Student: The target is a halobacterial output domain-containing protein from Halorubraceae: MSVTATGHAESPSQAVVEAVAEREGVDPTDLTVPLYDAVDPEALDAVVQEALKYDDPSFRIEFRYYGYTISVSADGSVEVSETA

The starting binder is a nanobody, numbered sequentially like the target: QVQLQESGGGLVQAGGSLRLSCAASGRTDSLNVMGWFRQAPGKEREFVTAIFSAAGLTNYADSVKGRFTISRDNAKNTAYLQMNSLKPEDTAVYYCAGDVGLRLSIGDEYDYWGQGTQVTVSS

Computed backbone of the complex, before any changes:
């Protein structure tokens, strides 16, 4: 058994795509809805990078993508939930 | 400590455009997210869009994607909602909302709310 993934999260936006692809059981390049349809990936990355400077434990970004609720924390970690 | 005042509502023909403004005053340096919700007669208030102050990260409800654009002028502490290709279904009271946390949420648990501005789209 192998997991095909582009290394561990070089960016929060990449981590979101990789997490969703893993839930879907496909390569990230096979996702049919690009992340940009839900949020601007560069803006997401910039906000998280800024949050790291302040070490704010209340930081999170929540949005809907690919039928999931996505939550991105200050350290760039991503949680994917199938329910709202 | 933060007051939000909407403006720019009115009557517009279907297919037309309208621009709403939301001016924030008071302790606005802590206002990290601004957004818009709307409530049609007999309906629950629903999320329209929101923007983070720092990087312009935005989120849109599916029903308005491609037609509405949120922006923010941080120097003026003002958020704008450009509404294009308006439909009768967009008729609602539009509320400005603001949040002091670093949270972009689609739920209506924002810290501050304006009093609303009426948008009416005639067919």
């Amino acid at each position: 058994m192998s997991v095909t993934a582009t290394g561990h999260a070089e960016s929060p936006s990449q981590a979101v795509v990789e997490a969703v692809a893993e839930r879907e059981g496909v390569d990230p390049t096979d996702l049919t809805v690009p992340l940009y349809d839900a949020v601007d990936p560069e803006a997401l990355d910039a906000v998280v990078q800024e949050a790291l400077k302040y070490d704010d434990p209340s930081f999170r970004i929540e949005f809907r993508y690919y039928g999931y609720t996505i939550s991105v924390s200050a350290d760039g970690s991503v949680e994917v939930s199938e329910t709202a | 400590q933060v007051q939000l005042q909407e403006s720019g509502g009115g009557l517009v023909q279907a297919g037309g455009s309208l621009r709403l403004s939301c001016a924030a005053s008071g302790r606005t340096d802590s206002l990290n997210v601004m957004g818009w919700f709307r409530q049609a007669p007999g309906k629950e208030r629903e999320f329209v869009t929101a923007i983070f102050s720092a990087a312009g990260l935005t989120n849109y409800a599916d029903s308005v994607k491609g037609r509405f654009t949120i922006s923010r002028d941080n120097a003026k502490n003002t958020a704008y909602l450009q509404m294009n290709s308006l439909k009768p279904e967009d008729t609602a009271v539009y509320y400005c909302a603001g949040d002091v946390g670093l949270r972009l949420s689609i739920g209506d648990e924002y810290d501050y709310w304006g009093q609303g501005t009426q948008v009416t789209v005639s067919s």

Tutor: All structures and binding effects here are inferred by computation, not measured.

Student: The starting binder has no reliable pose, so its Ser53 in CDR2 and Leu102 in CDR3 have no assignable contacts. Rate p.Ser53Trp with p.Leu102Asn: helps, hurts, or neutral?

Tutor: It helps, by prediction, and becomes the reference. Asn102 rests on target Phe59 and forms a backbone-to-backbone hydrogen bond with target Arg60, while Trp53 makes no lasting contact. Neither substitution can be credited alone.

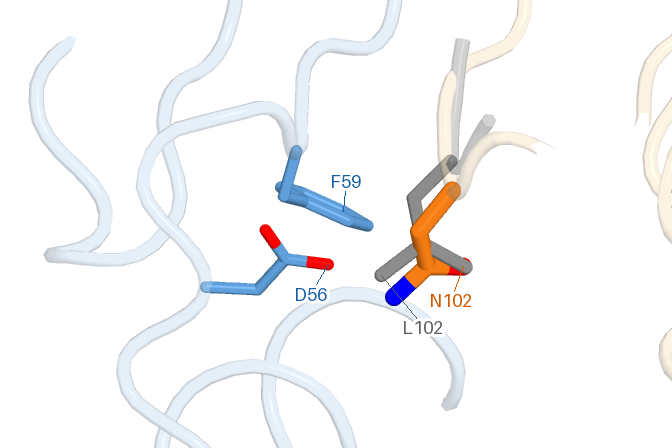
Close-up of p.Leu102Asn with target Asp56 and Phe59, showing the old side chain in gray, the new in orange and target residues in blue. Dashes in these pictures mark polar contacts in a single prediction; a bond that most other predictions lack is treated as absent in the text.

Student: In CDR3, Leu104 pairs its backbone with target Arg60 and Glu62 and packs against Ile61. Binder Ile106 contacts target Glu62 and hydrogen-bonds to it through its backbone. Does p.Leu104Trp with p.Ile106Val impair binding?

Tutor: Yes, predicted binding is severely impaired, and no reliable pose remains. Tryptophan may be too bulky to lie against this target strand, though the shorter valine could contribute.

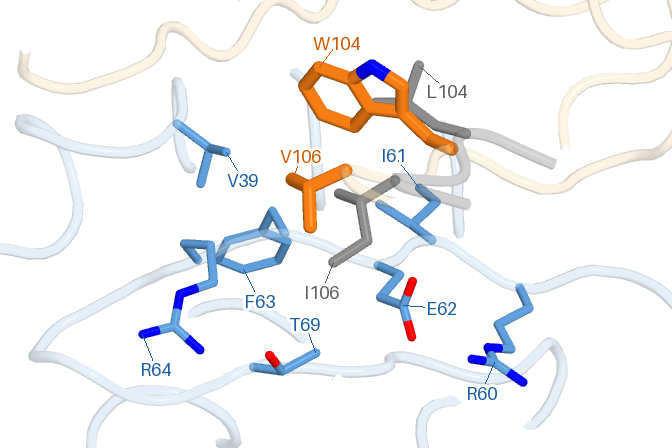
Substitutions p.Leu104Trp and p.Ile106Val with target Val39, Arg60 to Arg64, and Thr69.

Student: Binder Ala55 in CDR2 grazes the target's helical Ala43 and Val47, and binder Arg103 lies against target Arg60. How would you characterise the impact of p.Ala55Phe with p.Arg103Asn on the bound state?

Tutor: The modelled bound state is destabilised. Phe55 packs against target Ala46, Val47 and Glu50, but Asn103 only brushes target Ser58 and Arg60, and binder Asn102 loses its backbone bond. Losses along the strand may outweigh the added helix contact.

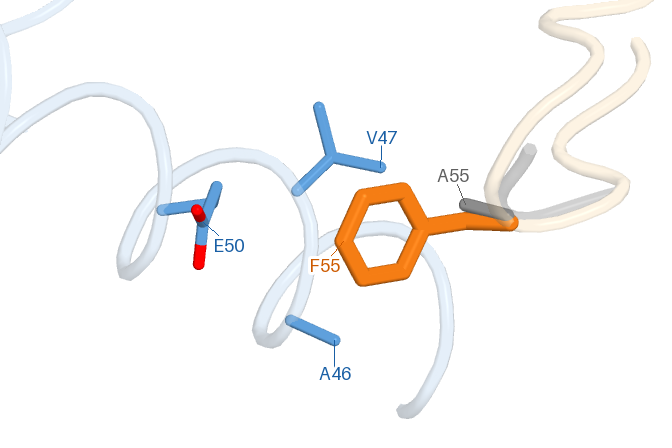
Substitution p.Ala55Phe with target Ala46, Val47 and Glu50.

Student: Beside the strand-pairing Leu104, binder Ser105 hydrogen-bonds to target Glu62. Does p.Leu104Asp with p.Ser105Asn help, hurt, or leave things neutral?

Tutor: It hurts the prediction badly, leaving no dependable pose. Aspartate would put a negative charge against the target's nonpolar Ile61 and near its Glu62, a plausible but unisolated cause.

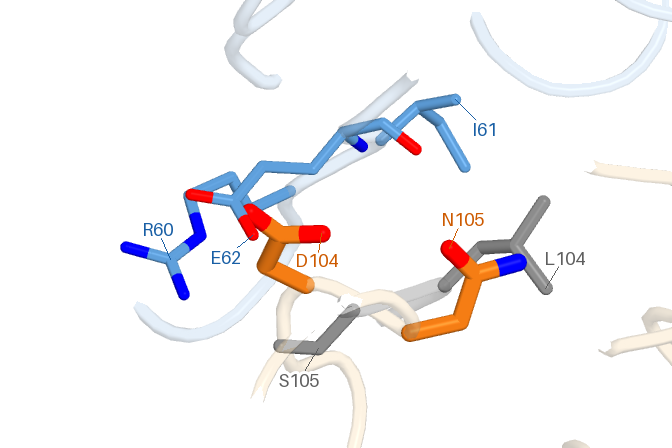
Substitutions p.Leu104Asp and p.Ser105Asn, overlaid on the reference pose, with target Arg60, Ile61 and Glu62.

Student: Binder Phe52 in CDR2 covers target Val47, Phe59 and Ile61, sharing that isoleucine with binder Leu104. Does p.Phe52Gly with p.Leu104Tyr impair binding?

Tutor: Yes, computed binding is impaired, and the pose becomes uncertain. Glycine strips away nonpolar packing while tyrosine may crowd the strand; either could be responsible.

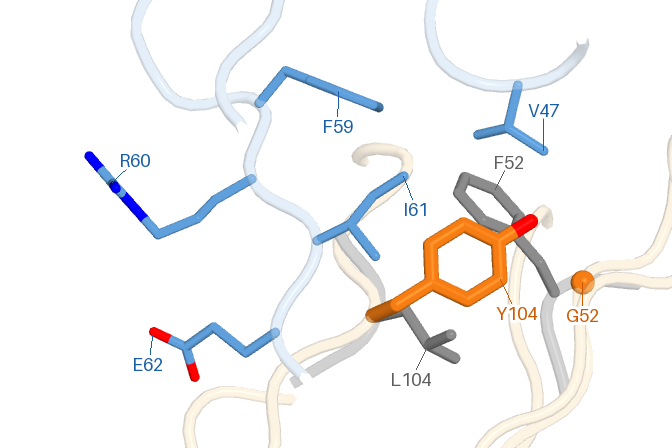
Substitutions p.Phe52Gly and p.Leu104Tyr with target Val47 and Phe59 to Glu62.

Student: Binder Ala55 just reaches the target helix, and Glu109 in CDR3 forms a salt bridge with target Arg60. What do p.Ala55Arg and p.Glu109Arg together do to the bound state?

Tutor: They are predicted to destabilise it. Arg55 packs against target Val47 and forms a salt bridge with Glu50, but Arg109 finds no stable partner. Reversing the charge near target Arg60 may cost more than the new bridge returns.

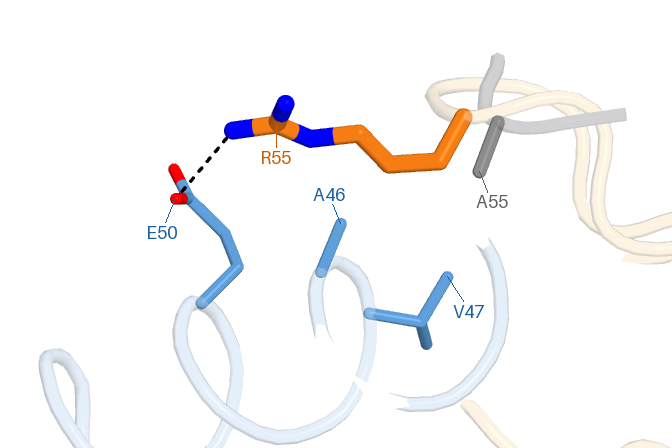
Substitution p.Ala55Arg with target Ala46, Val47 and Glu50.

Student: Binder Phe52 sits on target Val47, Phe59 and Ile61. Rate p.Phe52Arg alone: helps, hurts, or neutral?

Tutor: It hurts greatly in the model, with no convincing pose left. Burying a charge among these nonpolar side chains probably sheds water without supplying a compensating partner.

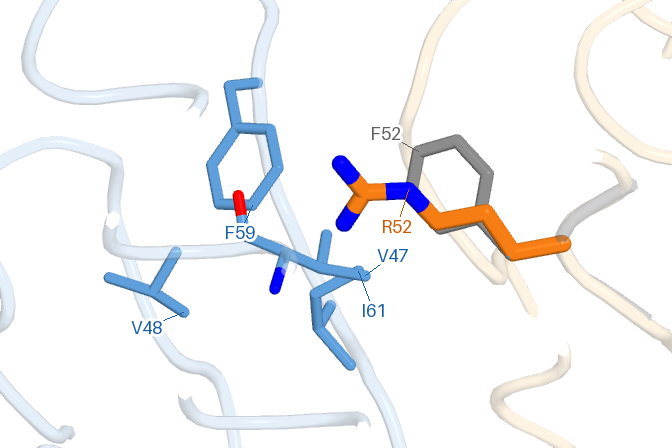
Substitution p.Phe52Arg, overlaid on the reference pose, with target Val47, Val48, Phe59 and Ile61.

Student: Besides Phe52 on that patch, CDR2 has Thr58, lightly touching target Ala38 and Val39. Does p.Phe52Leu with p.Thr58Ala impair binding?

Tutor: No, it improves predicted binding and becomes the reference. Leu52 packs against target Val47 alone, and Ala58 keeps the same light touch. Binder Ala55 now packs against Val47 in place of binder Leu57, and Asn102 leaves target Phe59. Leucine preserves nonpolar character, but these contacts do not explain the gain or assign it to either substitution.

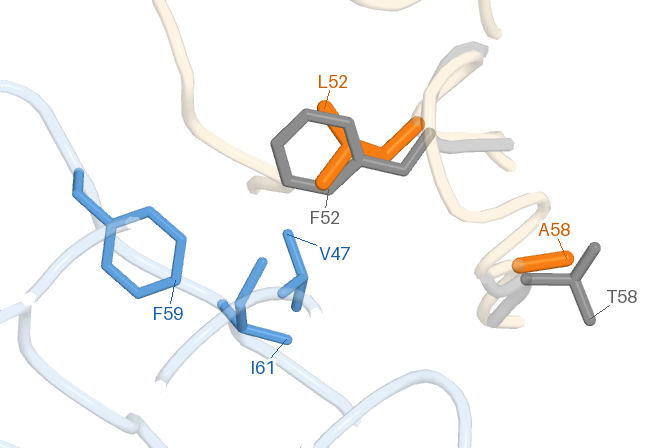
Substitutions p.Phe52Leu and p.Thr58Ala with target Val47, Phe59 and Ile61.

Student: Asn59 in CDR2 hydrogen-bonds to the backbone of target Glu62 and rests on Phe63, while binder Ser105 also bonds to Glu62. How would you characterise the impact of p.Asn59Asp with p.Ser105Leu?

Tutor: The computed bound state is strongly destabilised and has no reliable pose. Aspartate lacks asparagine's hydrogen-bond donor and leucine lacks serine's hydroxyl, so both links to target Glu62 may suffer.

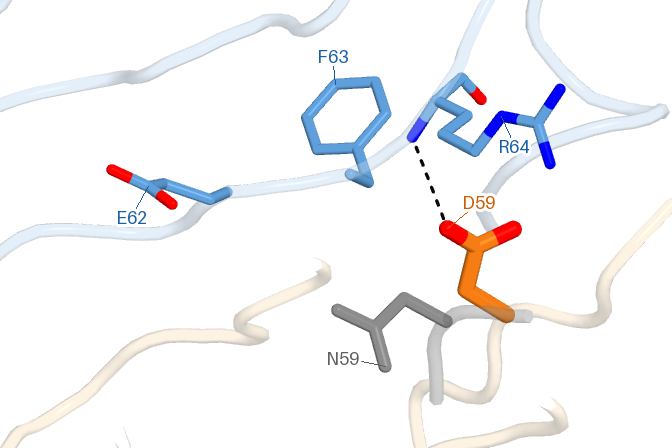
Substitution p.Asn59Asp with target Glu62, Phe63 and Arg64.

Student: Binder Ile106 holds target Glu62 through packing and a backbone hydrogen bond. Is p.Ile106Tyr helpful, harmful, or neutral?

Tutor: Very harmful, by prediction. Tyr106 still leans on Glu62 but loses the hydrogen bond. Binder Ser105 loses its bond to Glu62 too, while Asn102's backbone bond and Arg103's packing with target Arg60 disappear. The large ring seems to disturb how the whole loop lies along the strand.

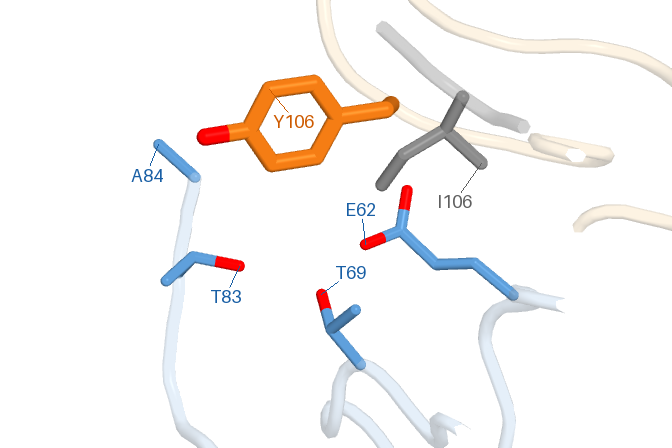
Substitution p.Ile106Tyr with target Glu62, Thr69, Thr83 and Ala84.

Student: Val33 in CDR1 has no persistent contact with the target. Does p.Val33Ala impair binding?

Tutor: No, modelled binding improves, and this variant is the new reference. Ala33 makes no steady contact either, while binder Ala55 stops packing against target Val47 and Asn102 loses its backbone bond to target Arg60. The contacts offer no explanation; the smaller residue might let neighbouring loops settle differently.

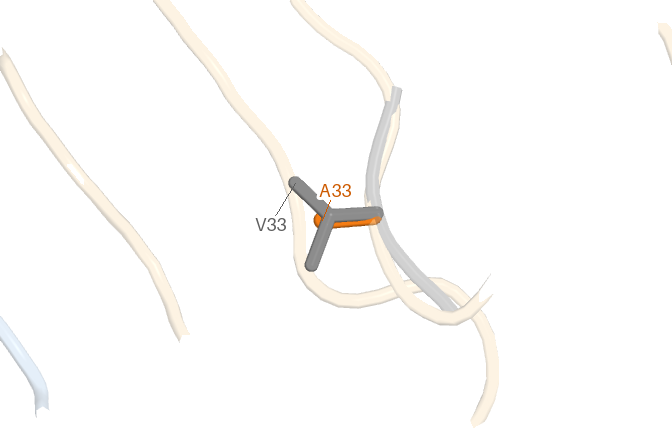
Substitution p.Val33Ala, with no target residue close enough to draw.

Student: Binder Ala58 grazes target Ala38 and Val39. Binder Ile106 keeps its backbone bond and now packs against target Glu62 and Thr69. How do p.Ala58Thr and p.Ile106Ser together affect the bound state?

Tutor: It is greatly destabilised in the prediction, with no trustworthy pose. Earlier references docked with Thr58, so suspicion falls on serine, which offers little packing surface, although this pair cannot prove it.

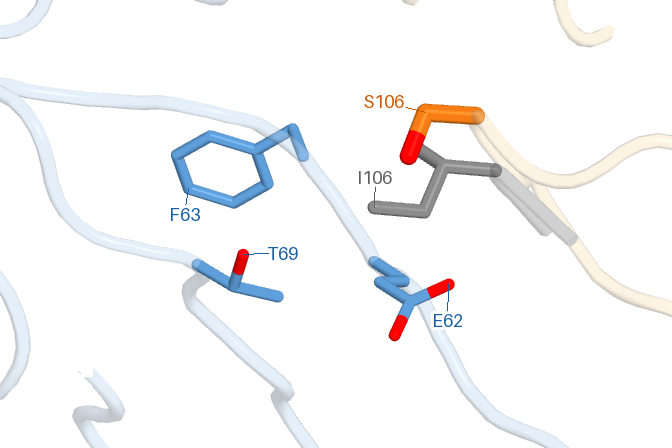
Substitution p.Ile106Ser with target Glu62, Phe63 and Thr69.

Student: Binder Glu109 now sits near target Glu62, a like charge. Rate p.Glu109Leu: helps, hurts, or neutral?

Tutor: It hurts sharply in the computation, and the pose is lost. Removing an apparent repulsion ought to help, so the current contacts do not explain this. The glutamate may support the loop's shape or attract target Arg60, its earlier partner.

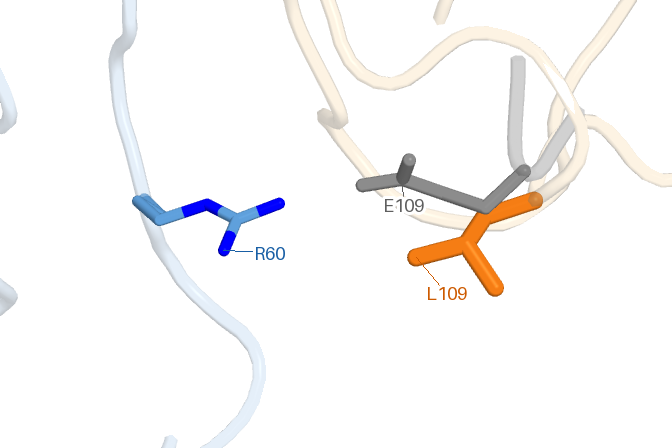
Substitution p.Glu109Leu, overlaid on the reference pose, with target Arg60.

Student: Binder Arg103 lies against target Arg60, and binder Leu104 pairs with the strand while covering target Ile61. Does p.Arg103Tyr with p.Leu104Ile impair binding?

Tutor: Yes, expected binding falls steeply. Tyr103 still packs against Arg60, and Ile104 keeps both backbone bonds but loses Ile61. CDR2 shifts its contacts: Ala55 gains target Val47, Leu57 gains target Val39, and Asn59 bonds to the backbone of target Ala38 instead of Glu62. The binder's framework Asp62 and Lys65 both release target Arg64. Branching nearer the backbone at 104 may alter the seating, though tyrosine could too.

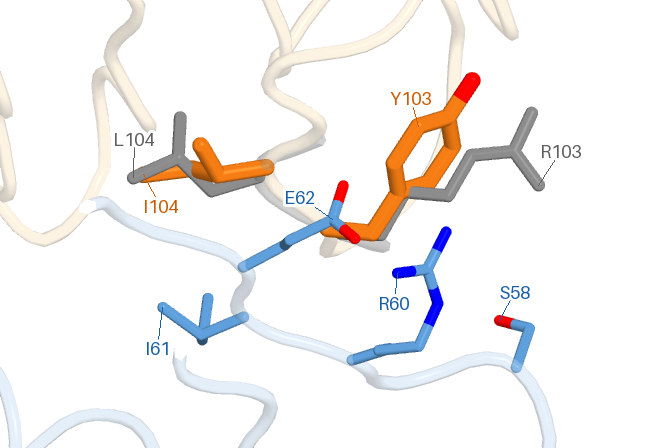
Substitutions p.Arg103Tyr and p.Leu104Ile with target Ser58, Arg60, Ile61 and Glu62.

Student: With binder Leu104 on target Ile61 and binder Glu109 near target Glu62, how would you characterise the impact of p.Leu104Ser with p.Glu109Met?

Tutor: The modelled bound state is heavily destabilised, without a credible pose. Serine probably cannot cover Ile61, but a nonpolar residue at 109 was already damaging alone, so the blame cannot be divided.

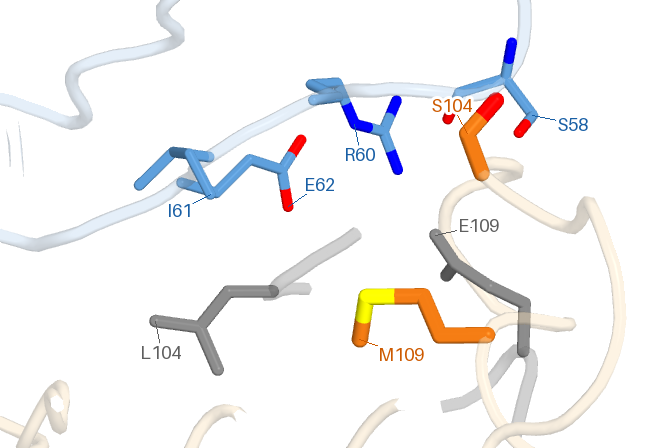
Substitutions p.Leu104Ser and p.Glu109Met, overlaid on the reference pose, with target Ser58, Arg60, Ile61 and Glu62.

Student: In CDR2, Leu52 now contacts target Val47 and Ile61, and Leu57 nestles against target Ala43, Leu44 and Ile61. Rate p.Leu52Tyr with p.Leu57Gly: helps, hurts, or neutral?

Tutor: It hurts considerably, by prediction, and no firm pose emerges. Tyrosine brings a hydroxyl to a nonpolar patch, and glycine likely leaves a gap between the target's helix and strand.

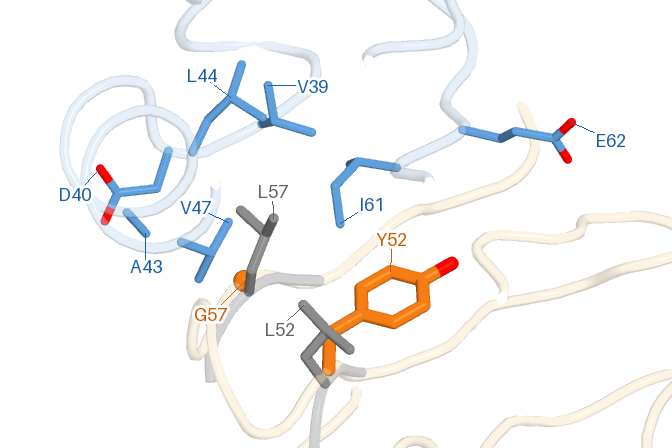
Substitutions p.Leu52Tyr and p.Leu57Gly, overlaid on the reference pose, with target Val39, Asp40, Ala43, Leu44, Val47, Ile61 and Glu62.

Student: Binder Leu57 spans that helix and strand. Does p.Leu57Met impair binding?

Tutor: Yes, predicted binding is impaired. Met57 keeps target Ala43, Leu44 and Ile61 and adds Val47, while binder Asn102 regains its backbone bond to target Arg60. The contacts alone would suggest a gain; perhaps flexible methionine fits less snugly or costs more to immobilise.

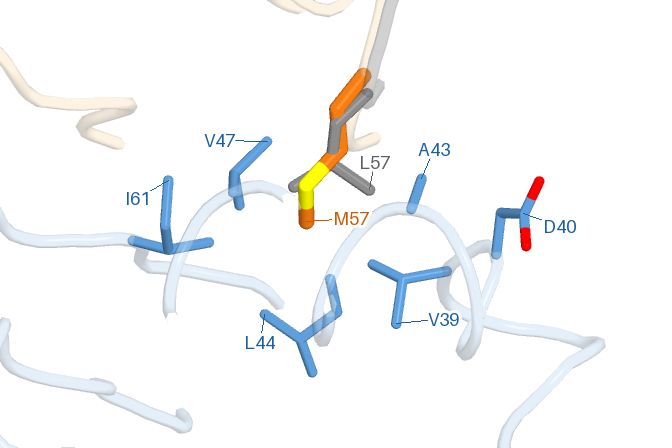
Substitution p.Leu57Met with target Val39, Asp40, Ala43, Leu44, Val47 and Ile61.

Student: Starting again from binder Leu57 on target Ala43, Leu44 and Ile61, what is the impact of p.Leu57Gly alone on the bound state?

Tutor: It is severely destabilised in the model, with no reliable pose, probably through lost packing and a floppier loop. Glycine could therefore account for the earlier paired result, leaving Tyr52 unjudged.

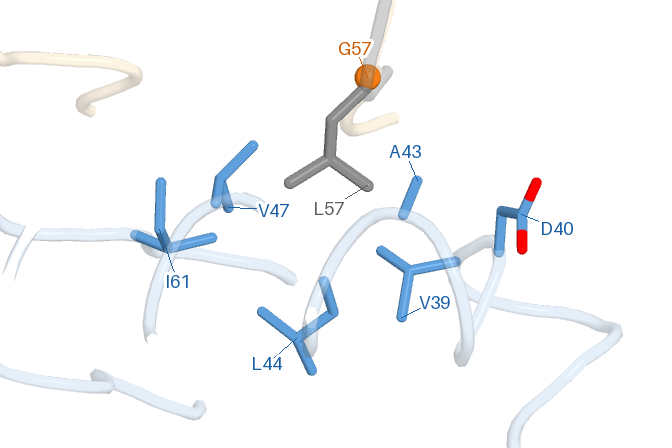
Substitution p.Leu57Gly, overlaid on the reference pose, with target Val39, Asp40, Ala43, Leu44, Val47 and Ile61.

Student: Which design comes out best overall?

Tutor: The reference carrying p.Val33Ala, p.Phe52Leu, p.Ser53Trp, p.Thr58Ala and p.Leu102Asn. It is predicted to be far better than the start, with moderate confidence in its interface. Its sequence is: QVQLQESGGGLVQAGGSLRLSCAASGRTDSLNAMGWFRQAPGKEREFVTAILWAAGLANYADSVKGRFTISRDNAKNTAYLQMNSLKPEDTAVYYCAGDVGNRLSIGDEYDYWGQGTQVTVSS

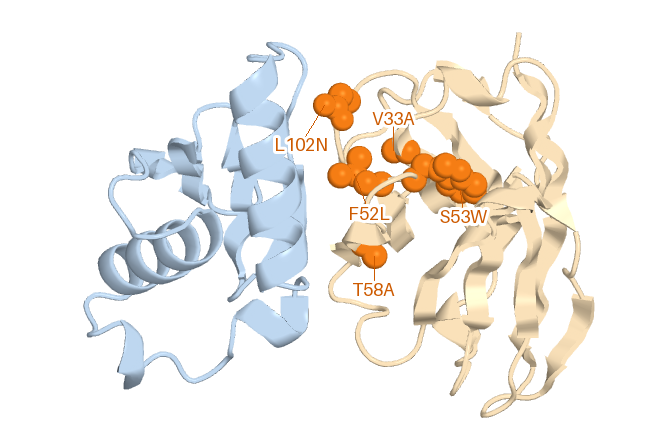
The whole final complex, with the target pale blue, the binder pale orange and side chains differing from the start as orange spheres.

Student: What does this target want from a binder?

Tutor: The predictions favor nonpolar cover for the target's Ala43, Leu44, Val47 and Ile61, supplied by binder leucines at 52, 57 and 104. They also favor backbone pairing between binder Leu104 and target Arg60 and Glu62, flanked by binder Arg103 against Arg60 and Ile106 against Glu62 and Thr69.

Polar partners complete the modelled interface. Binder Asn59 and Ser105 hydrogen-bond to target Glu62, binder Asn102 to target Asp56, and framework Asp62 and Lys65 engage target Arg64. Glutamate at binder position 109 and alanine at 33 are favored for reasons the final contacts leave unclear.

The predictions disfavor arginine at binder position 52, glycine or methionine at 57, tyrosine at 106 and leucine at 109. Every variant replacing Leu104 or enlarging Ala55 also fares worse, though always with a second substitution present. Extra contacts alone do not make a better predicted binder.